Engineer: The target is an Actinomycetes NIPSNAP domain-containing protein: MIYELREYTVIPGRMPELVKRFNEYTLRLFKKHDIDCVFCTLTAIGENSHNELIYVVRFESSADRDEKWTTFVADPEWVEALELSEKAAGGPLVSSIRNRILSSAAFE

The starting minibinder has 89 residues: SLAEELIRELEEAVAELDLKKLAEVMRRILENNVVLDIETVARVRRGYARRHGDLEKAAKVAKKVYRLYLQSRRNPENLEEIVREIFES

Predicted starting complex, target first:
């Protein structure tokens, strides 16, 4: 099992539309592509509070991850989700993205 | 930022179908640890579709760009060979 932490820096004022895109498309599309979303949260206190969405997805392996994201980027429903949300907001929702691929360890 | 500039250059190289420029931009992306993901690849797909008006081909190009990134990140010394294998086959 590997995990991927994803951190979206959201353009000010566009978080409601990003949350809507997640609820109406993104989380369902993760299920469609067998991508396990462990949690999806907003930064409440800290740097970028109110303008940062953080989520973690889980994969069986690096190969599983590569295959699933490769298929995901081509899905017409994902393209539609991006187009509809950006039309509603008047532009892009996210200004930058950071990620980390995380491994498990035996923690007690 | 450098990451934003490189993604913009990637969009342009893909929209122009300039494989030499694509290889050069991808090398700089890898050297600078710029992340390509589902949000940034979508920008590349959209730019291609806007330039060429072919949504089906834009989807195929998006998959090729993402595969190029994944494979060349593992074997950066083979970047130009990987570009040829993915885009000229």
């Amino acid at each position: 099992m590997i995990y991927e932490l994803r951190e979206y820096t959201v353009i000010p004022g566009r978080m409601p539309e990003l949350v809507k895109r997640f609820n109406e498309y993104t989380l369902r599309l993760f299920k469609k592509h067998d991508i396990d979303c462990v949690f999806c949260t907003l930064t409440a206190i800290g740097e970028n509070s109110h303008n940062e969405l953080i989520y973690v997805v889980r994969f069986e392996s690096s190969a599983d991850r590569d295959e699933k994201w490769t298929t995901f980027v081509a899905d017409p429903e994902w393209v539609e989700a991006l187009e509809l949300s950006e039309k509603a907001a008047g532009g892009p929702l996210v200004s930058s993205i950071r990620n980390r691929i995380l491994s498990s360890a035996a923690f007690e | 930022s450098l990451a934003e500039e490189l993604i913009r250059e990637l969009e342009e190289a893909v929209a122009e179908l300039d494989l030499k420029k694509l290889a050069e931009v991808m090398r700089r992306i890898l050297e600078n640890n710029v992340v390509l993901d589902i949000e940034t690849v979508a920008r590349v797909r959209r730019g291609y579709a806007r330039r060429h008006g072919d949504l089906e081909k834009a989807a195929k190009v998006a998959k090729k760009v993402y595969r190029l990134y994944l494979q060349s990140r593992r074997n950066p010394e083979n970047l130009e060979e990987i570009v040829r294998e993915i885009f000229e086959s």

Where do they meet?

Analyst: The binder's loop around D37, I38 and E39 faces target strand residues R6, Y8 and I97 and helical residues R21, W69, F72 and W78. Binder helices 3 and 4 lie along the target's helical surface from D66 to E86. All structures and binding outcomes here are computed, and none is measured.

Engineer: The starting design is our first template. What happens to binding with E39F/Y66F/R74W?

Analyst: Predicted binding gets far weaker, with no reliable pose. The edits remove loop E39's links to target Y8 and R21 and helix 4 R74's salt bridge to target D66. Losing those charges may matter, but the effects are inseparable.

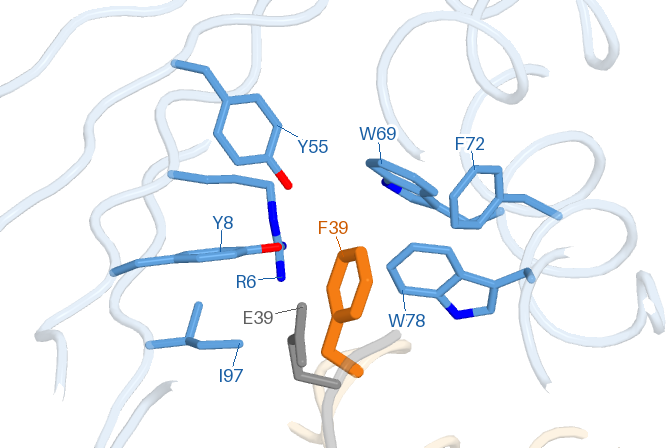
E39F near target R6, Y8 and W78, with the old side chain gray, the new one orange and target residues blue. These views use one predicted model apiece and draw its polar contacts as dashes; the text counts only contacts that most of the models share.

Engineer: Would R28K/I38P/R45Y hurt the binder's grip?

Analyst: No, predicted binding holds steady, and the template stays. Position 28 in helix 2 makes no lasting contact. Proline keeps the backbone hydrogen bond to target W78 but stops packing against it, while helix 3's Y45 rests on target A74 and V79. Gains and losses may cancel.

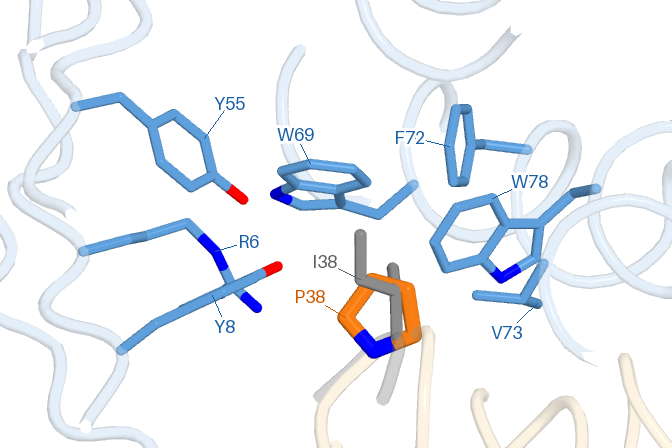
I38P beside target W69, F72, V73 and W78.

Engineer: Does E39Q bind more tightly than the template?

Analyst: No, less tightly in the prediction. Glutamine hydrogen-bonds to target Y8 and R21 but gives up the salt bridge, suggesting that the negative charge itself is useful.

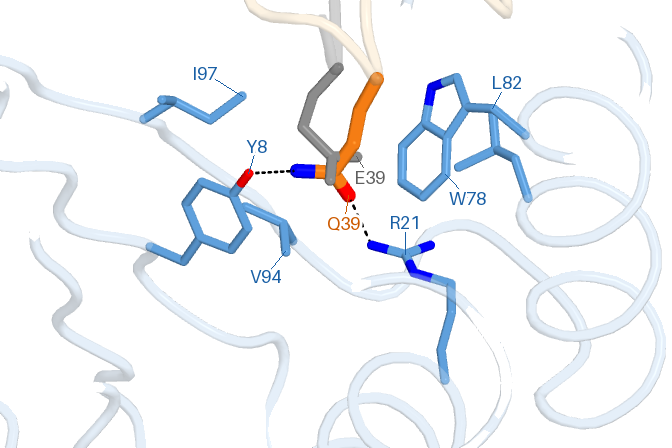
E39Q among target Y8, R21 and W78.

Engineer: What happens if we go with D37I/R45Q/R67E?

Analyst: Modelled binding drops sharply. I37 abandons target R6 and I97, and E67 in helix 4 leaves target T70. Q45 still bonds to the target backbone at A74, but not V73. Any of these losses could contribute.

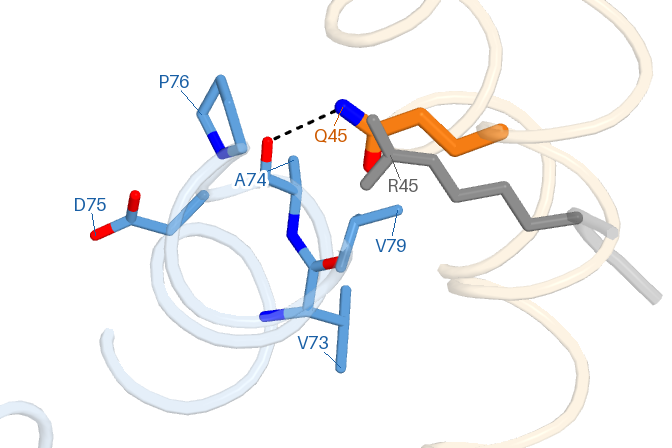
R45Q near target V73, A74 and V79.

Engineer: Would R45F weaken the hold?

Analyst: No, it is predicted to improve it, and it joins the template. Arginine's hydrogen bonds to the target backbone give way to a ring lying against target A74, P76 and V79. That nonpolar patch seems to suit an aromatic face.

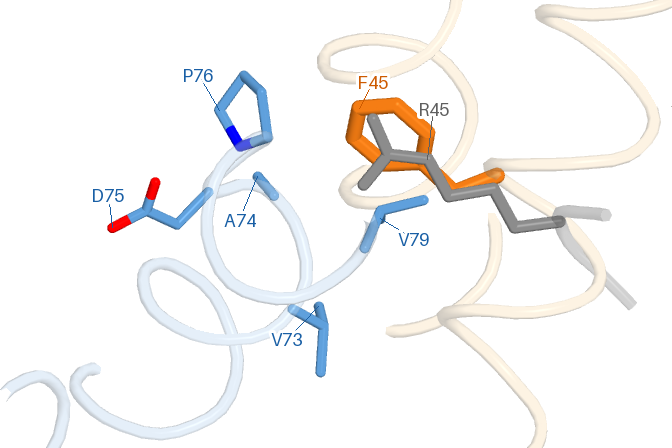
R45F beside target A74, P76 and V79.

Engineer: Does R46M bind more tightly?

Analyst: No, about as tightly in the model, so R46 stays. This helix 3 position trades salt bridges with target E83 and E86 for packing against target V79 and E83, apparently an even exchange.

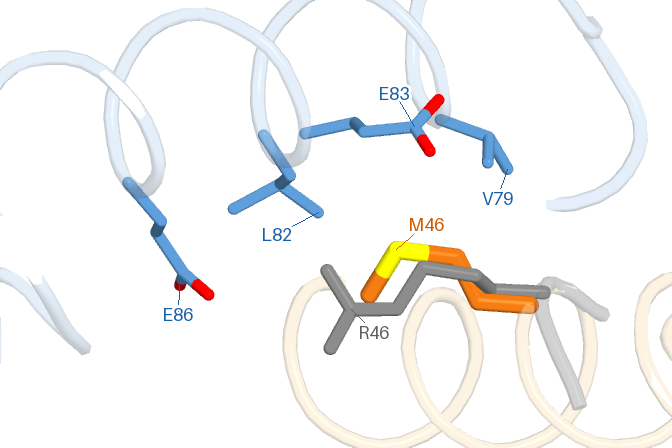
R46M near target V79, E83 and E86.

Engineer: What does D37N do to binding?

Analyst: It is predicted to get much weaker. Asparagine still touches target I97, but the salt bridge to target R6 goes, as does binder I38's contact with that arginine. The side chains are similar in size, which points to charge.

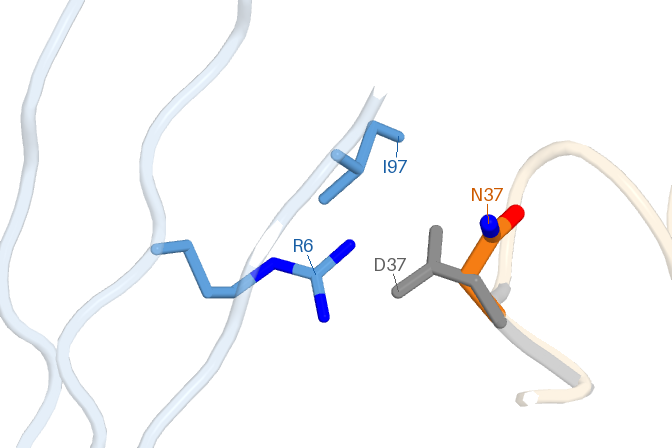
D37N beside target R6 and I97.

Engineer: Would Y66Q hurt the grip?

Analyst: Yes, severely, by prediction. In helix 4, glutamine reaches target T70 and V73 but misses W69, and binder E39 loses its hydrogen bond to target Y8. Tyrosine's broad ring probably supplies packing that glutamine cannot.

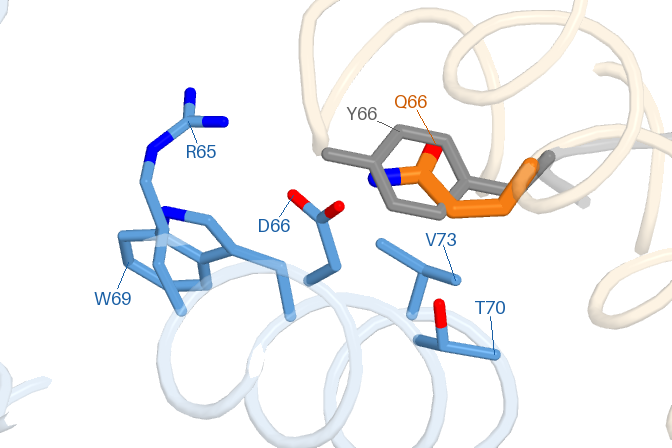
Y66Q near target W69, T70 and V73.

Engineer: Does L55Y/L70F/R74K bind more tightly than the template?

Analyst: No, far less tightly in the model. Along helix 4, Y55 loses target P76, F70 stays against target D66, and K74 only grazes that aspartate, without a salt bridge. Binder F45 also leaves target A74 and P76, perhaps displaced by added bulk.

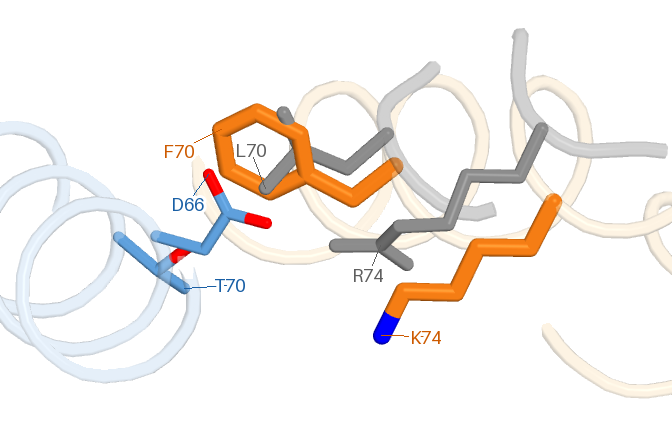
L70F/R74K beside target D66 and T70.

Engineer: What happens with L19H/A42R/F45M?

Analyst: Predicted binding falls steeply, and no dependable pose emerges. L19 in helix 2 has no steady contact to lose. Arginine may crowd target W78 and L82, where helix 3's small A42 fits, and methionine removes the ring at 45.

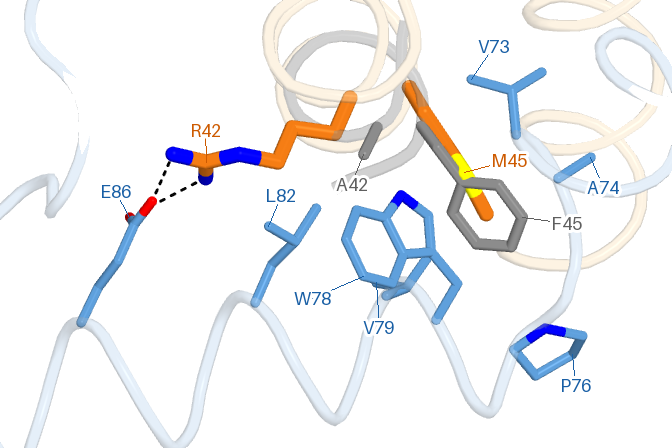
F45M/A42R near target P76, W78, V79 and L82.

Engineer: Would I38V loosen the hold?

Analyst: Yes, it is expected to. Isoleucine reaches target R6, W69, F72, V73 and W78. Valine keeps only W69 and V73 and loses the backbone hydrogen bond, so one carbon less seems to underfill this aromatic pocket.

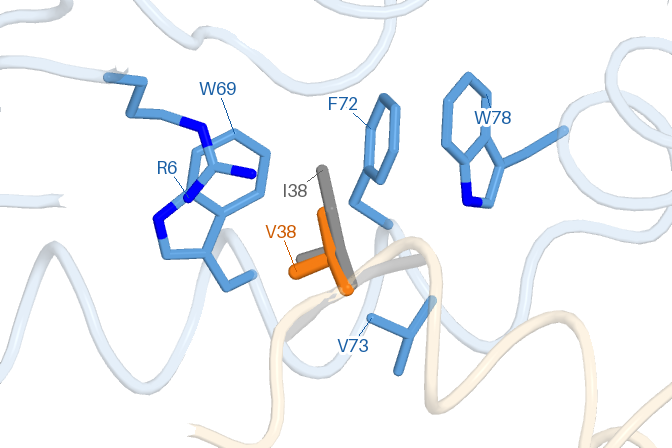
I38V among target W69, F72, V73 and W78.

Engineer: Does I38P/R43Y/F45A bind more tightly?

Analyst: No, predicted binding is weaker. P38 touches only target W69, and A45 loses the nonpolar patch. In helix 3, Y43 replaces a salt bridge to target E86 with packing. Reduced hydrophobic burial is a plausible cause.

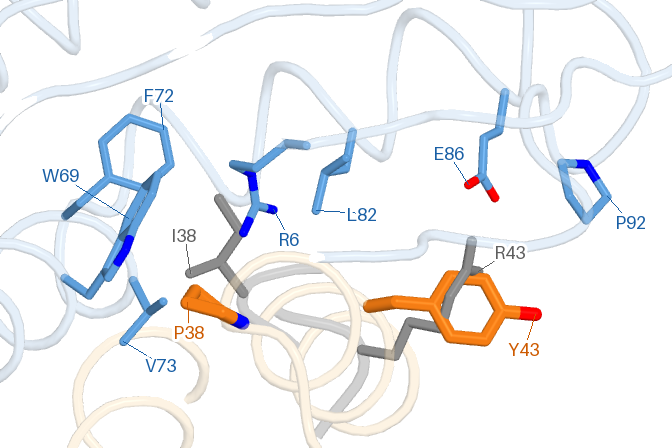
I38P/R43Y with target W69, F72 and E86.

Engineer: What happens if we go with V35E/A59S/L70I?

Analyst: Predicted binding improves, and all three enter the template. In helix 4, serine's hydroxyl turns simple packing into a hydrogen bond to the backbone of target A74, while I70 stays against target D66. Loop residue E35 just brushes target N99. The new bond may help, though this round doesn't isolate it.

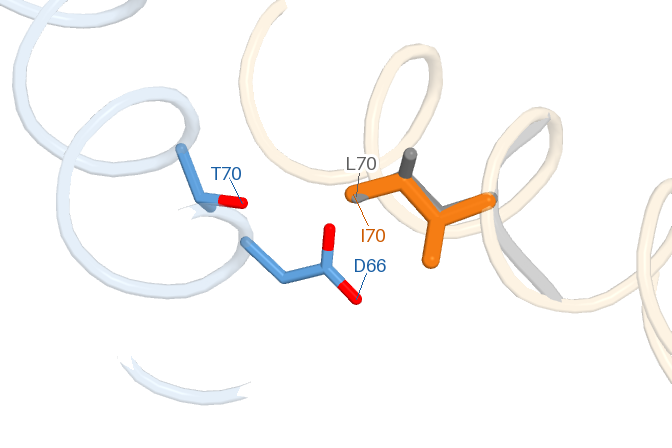
L70I beside target D66 and T70.

Engineer: Would S59W/K63S/Y66E hurt the grip?

Analyst: Yes, predicted binding is far weaker, with no trustworthy pose. In the template these helix 4 residues cover target W69, T70, V73 and A74. Tryptophan may be too large, while the other edits probably strip away packing.

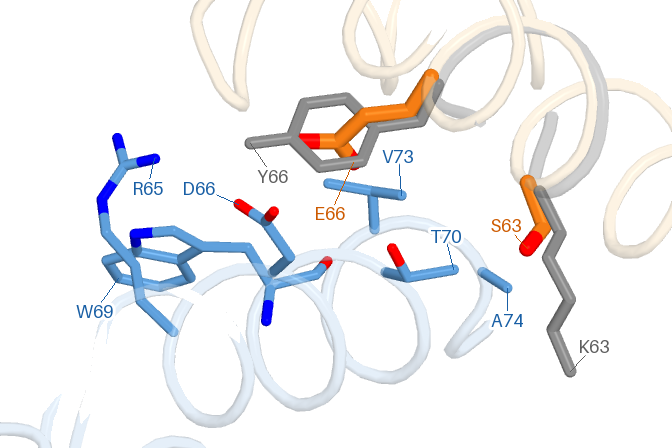
Y66E/K63S laid onto the earlier design's pose, near target W69, T70 and A74.

Engineer: Does A42P/F45Y/I70L bind more tightly than the template?

Analyst: Yes, more tightly in the prediction, and it becomes the template. P42 keeps target L82, Y45 covers target P76 and V79, and the restored L70 meets target D66. Binder A62 gains target A74, but the loop sheds some packing, so the contacts don't clearly explain the gain.

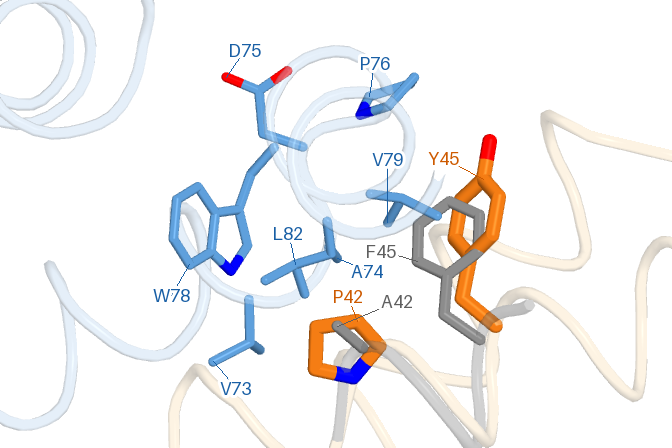
F45Y/A42P near target P76, V79 and L82.

Engineer: What does E35N/D37R/I38L do to binding?

Analyst: It gets far weaker in the model. R37 loses the salt bridge and brings positive charge toward target R6, which probably repels it. L38 no longer packs against target F72 or W78, and N35 makes no lasting contact.

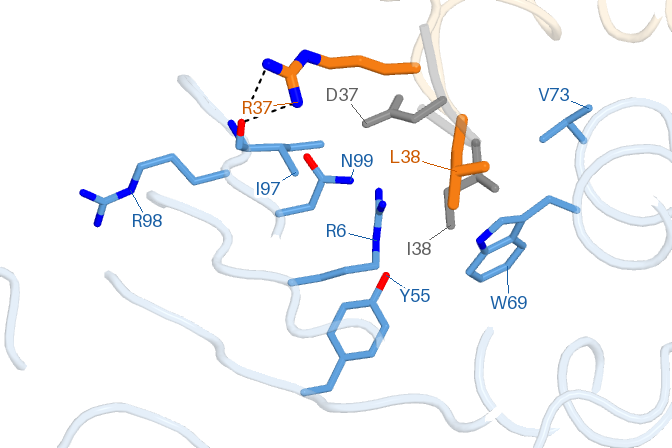
I38L/D37R among target R6, W69 and I97.

Engineer: Would K63D weaken the hold?

Analyst: Yes, that is the prediction. Lysine stretches from helix 4 across target T70 and A74, whereas aspartate reaches only T70. Length may be the reason, although the charge also flips.

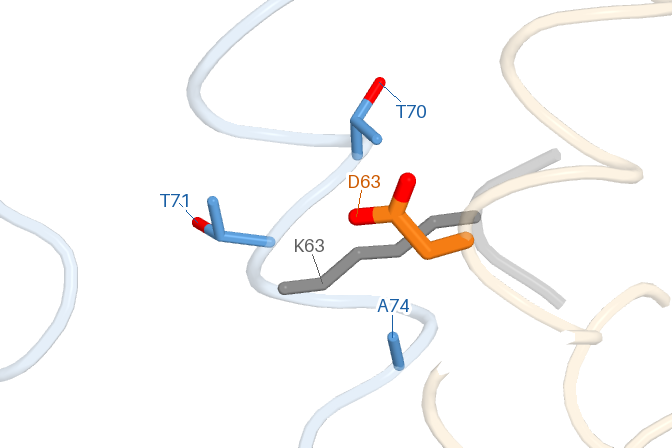
K63D beside target T70, T71 and A74.

Engineer: Does E11R/P42A/Y45R bind more tightly?

Analyst: No, much less tightly, as modelled. Position 11 in helix 1 makes no steady contact. A42 only skims target L82 and its neighbors, while R45 still meets target P76 and V79. Losing the proline and aromatic ring may matter, but the contacts hardly explain so large a drop.

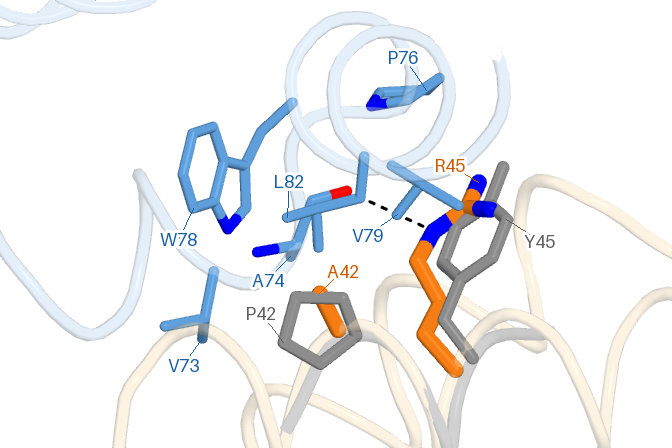
Y45R/P42A near target P76, V79 and L82.

Engineer: Would I38L/S59F/L70E hurt the grip?

Analyst: Yes, greatly, by prediction, and the pose becomes uncertain. The edits reshape the pocket residue, remove the hydroxyl bonded to target A74, and put an acid where leucine meets target D66. Each could contribute.

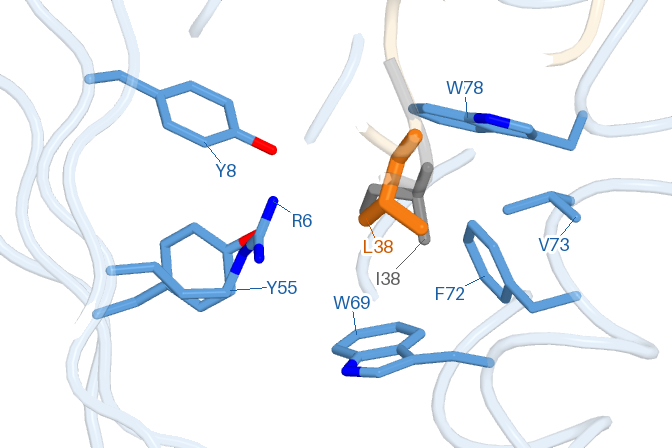
I38L among target W69, F72, V73 and W78.

Engineer: Which design is best overall?

Analyst: The one carrying V35E/A42P/R45Y/A59S. Its modelled interface is confident, and it is predicted to bind far better than the start: SLAEELIRELEEAVAELDLKKLAEVMRRILENNVELDIETVPRVYRGYARRHGDLEKASKVAKKVYRLYLQSRRNPENLEEIVREIFES

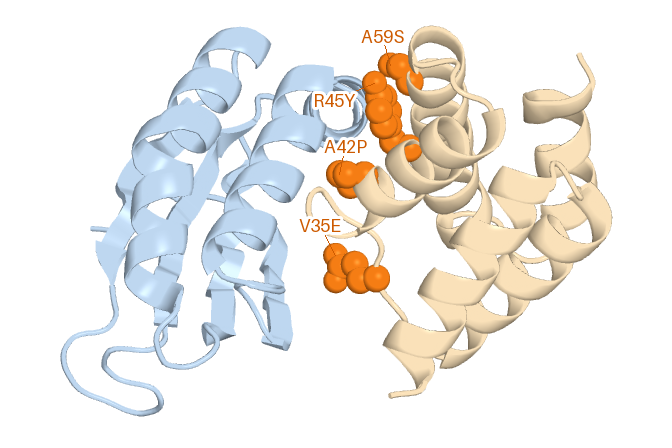
The whole final complex, with the target pale blue, the binder pale orange and side chains that differ from the start as orange spheres.

Engineer: What does this target want from a binder?

Analyst: The predictions favor a loop with two acids flanking a hydrophobic residue: D37 for target R6, E39 for target R21 and Y8, and I38 filling the pocket at target W69, F72 and W78. On helix 3 they favor an aromatic ring at 45 over target P76 and V79, with a compact residue at 42, while 46 tolerates methionine. On helix 4 they favor Y66 against target W69 and a long side chain at 63. Binder S59 near target A74, and L70 and R74 near target D66, have support only from combined edits, as does P42.

The predictions argue against neutralizing either loop acid, shortening I38 or removing the ring at 66. Less certainly, they also discourage bulky residues at binder positions 42 and 59.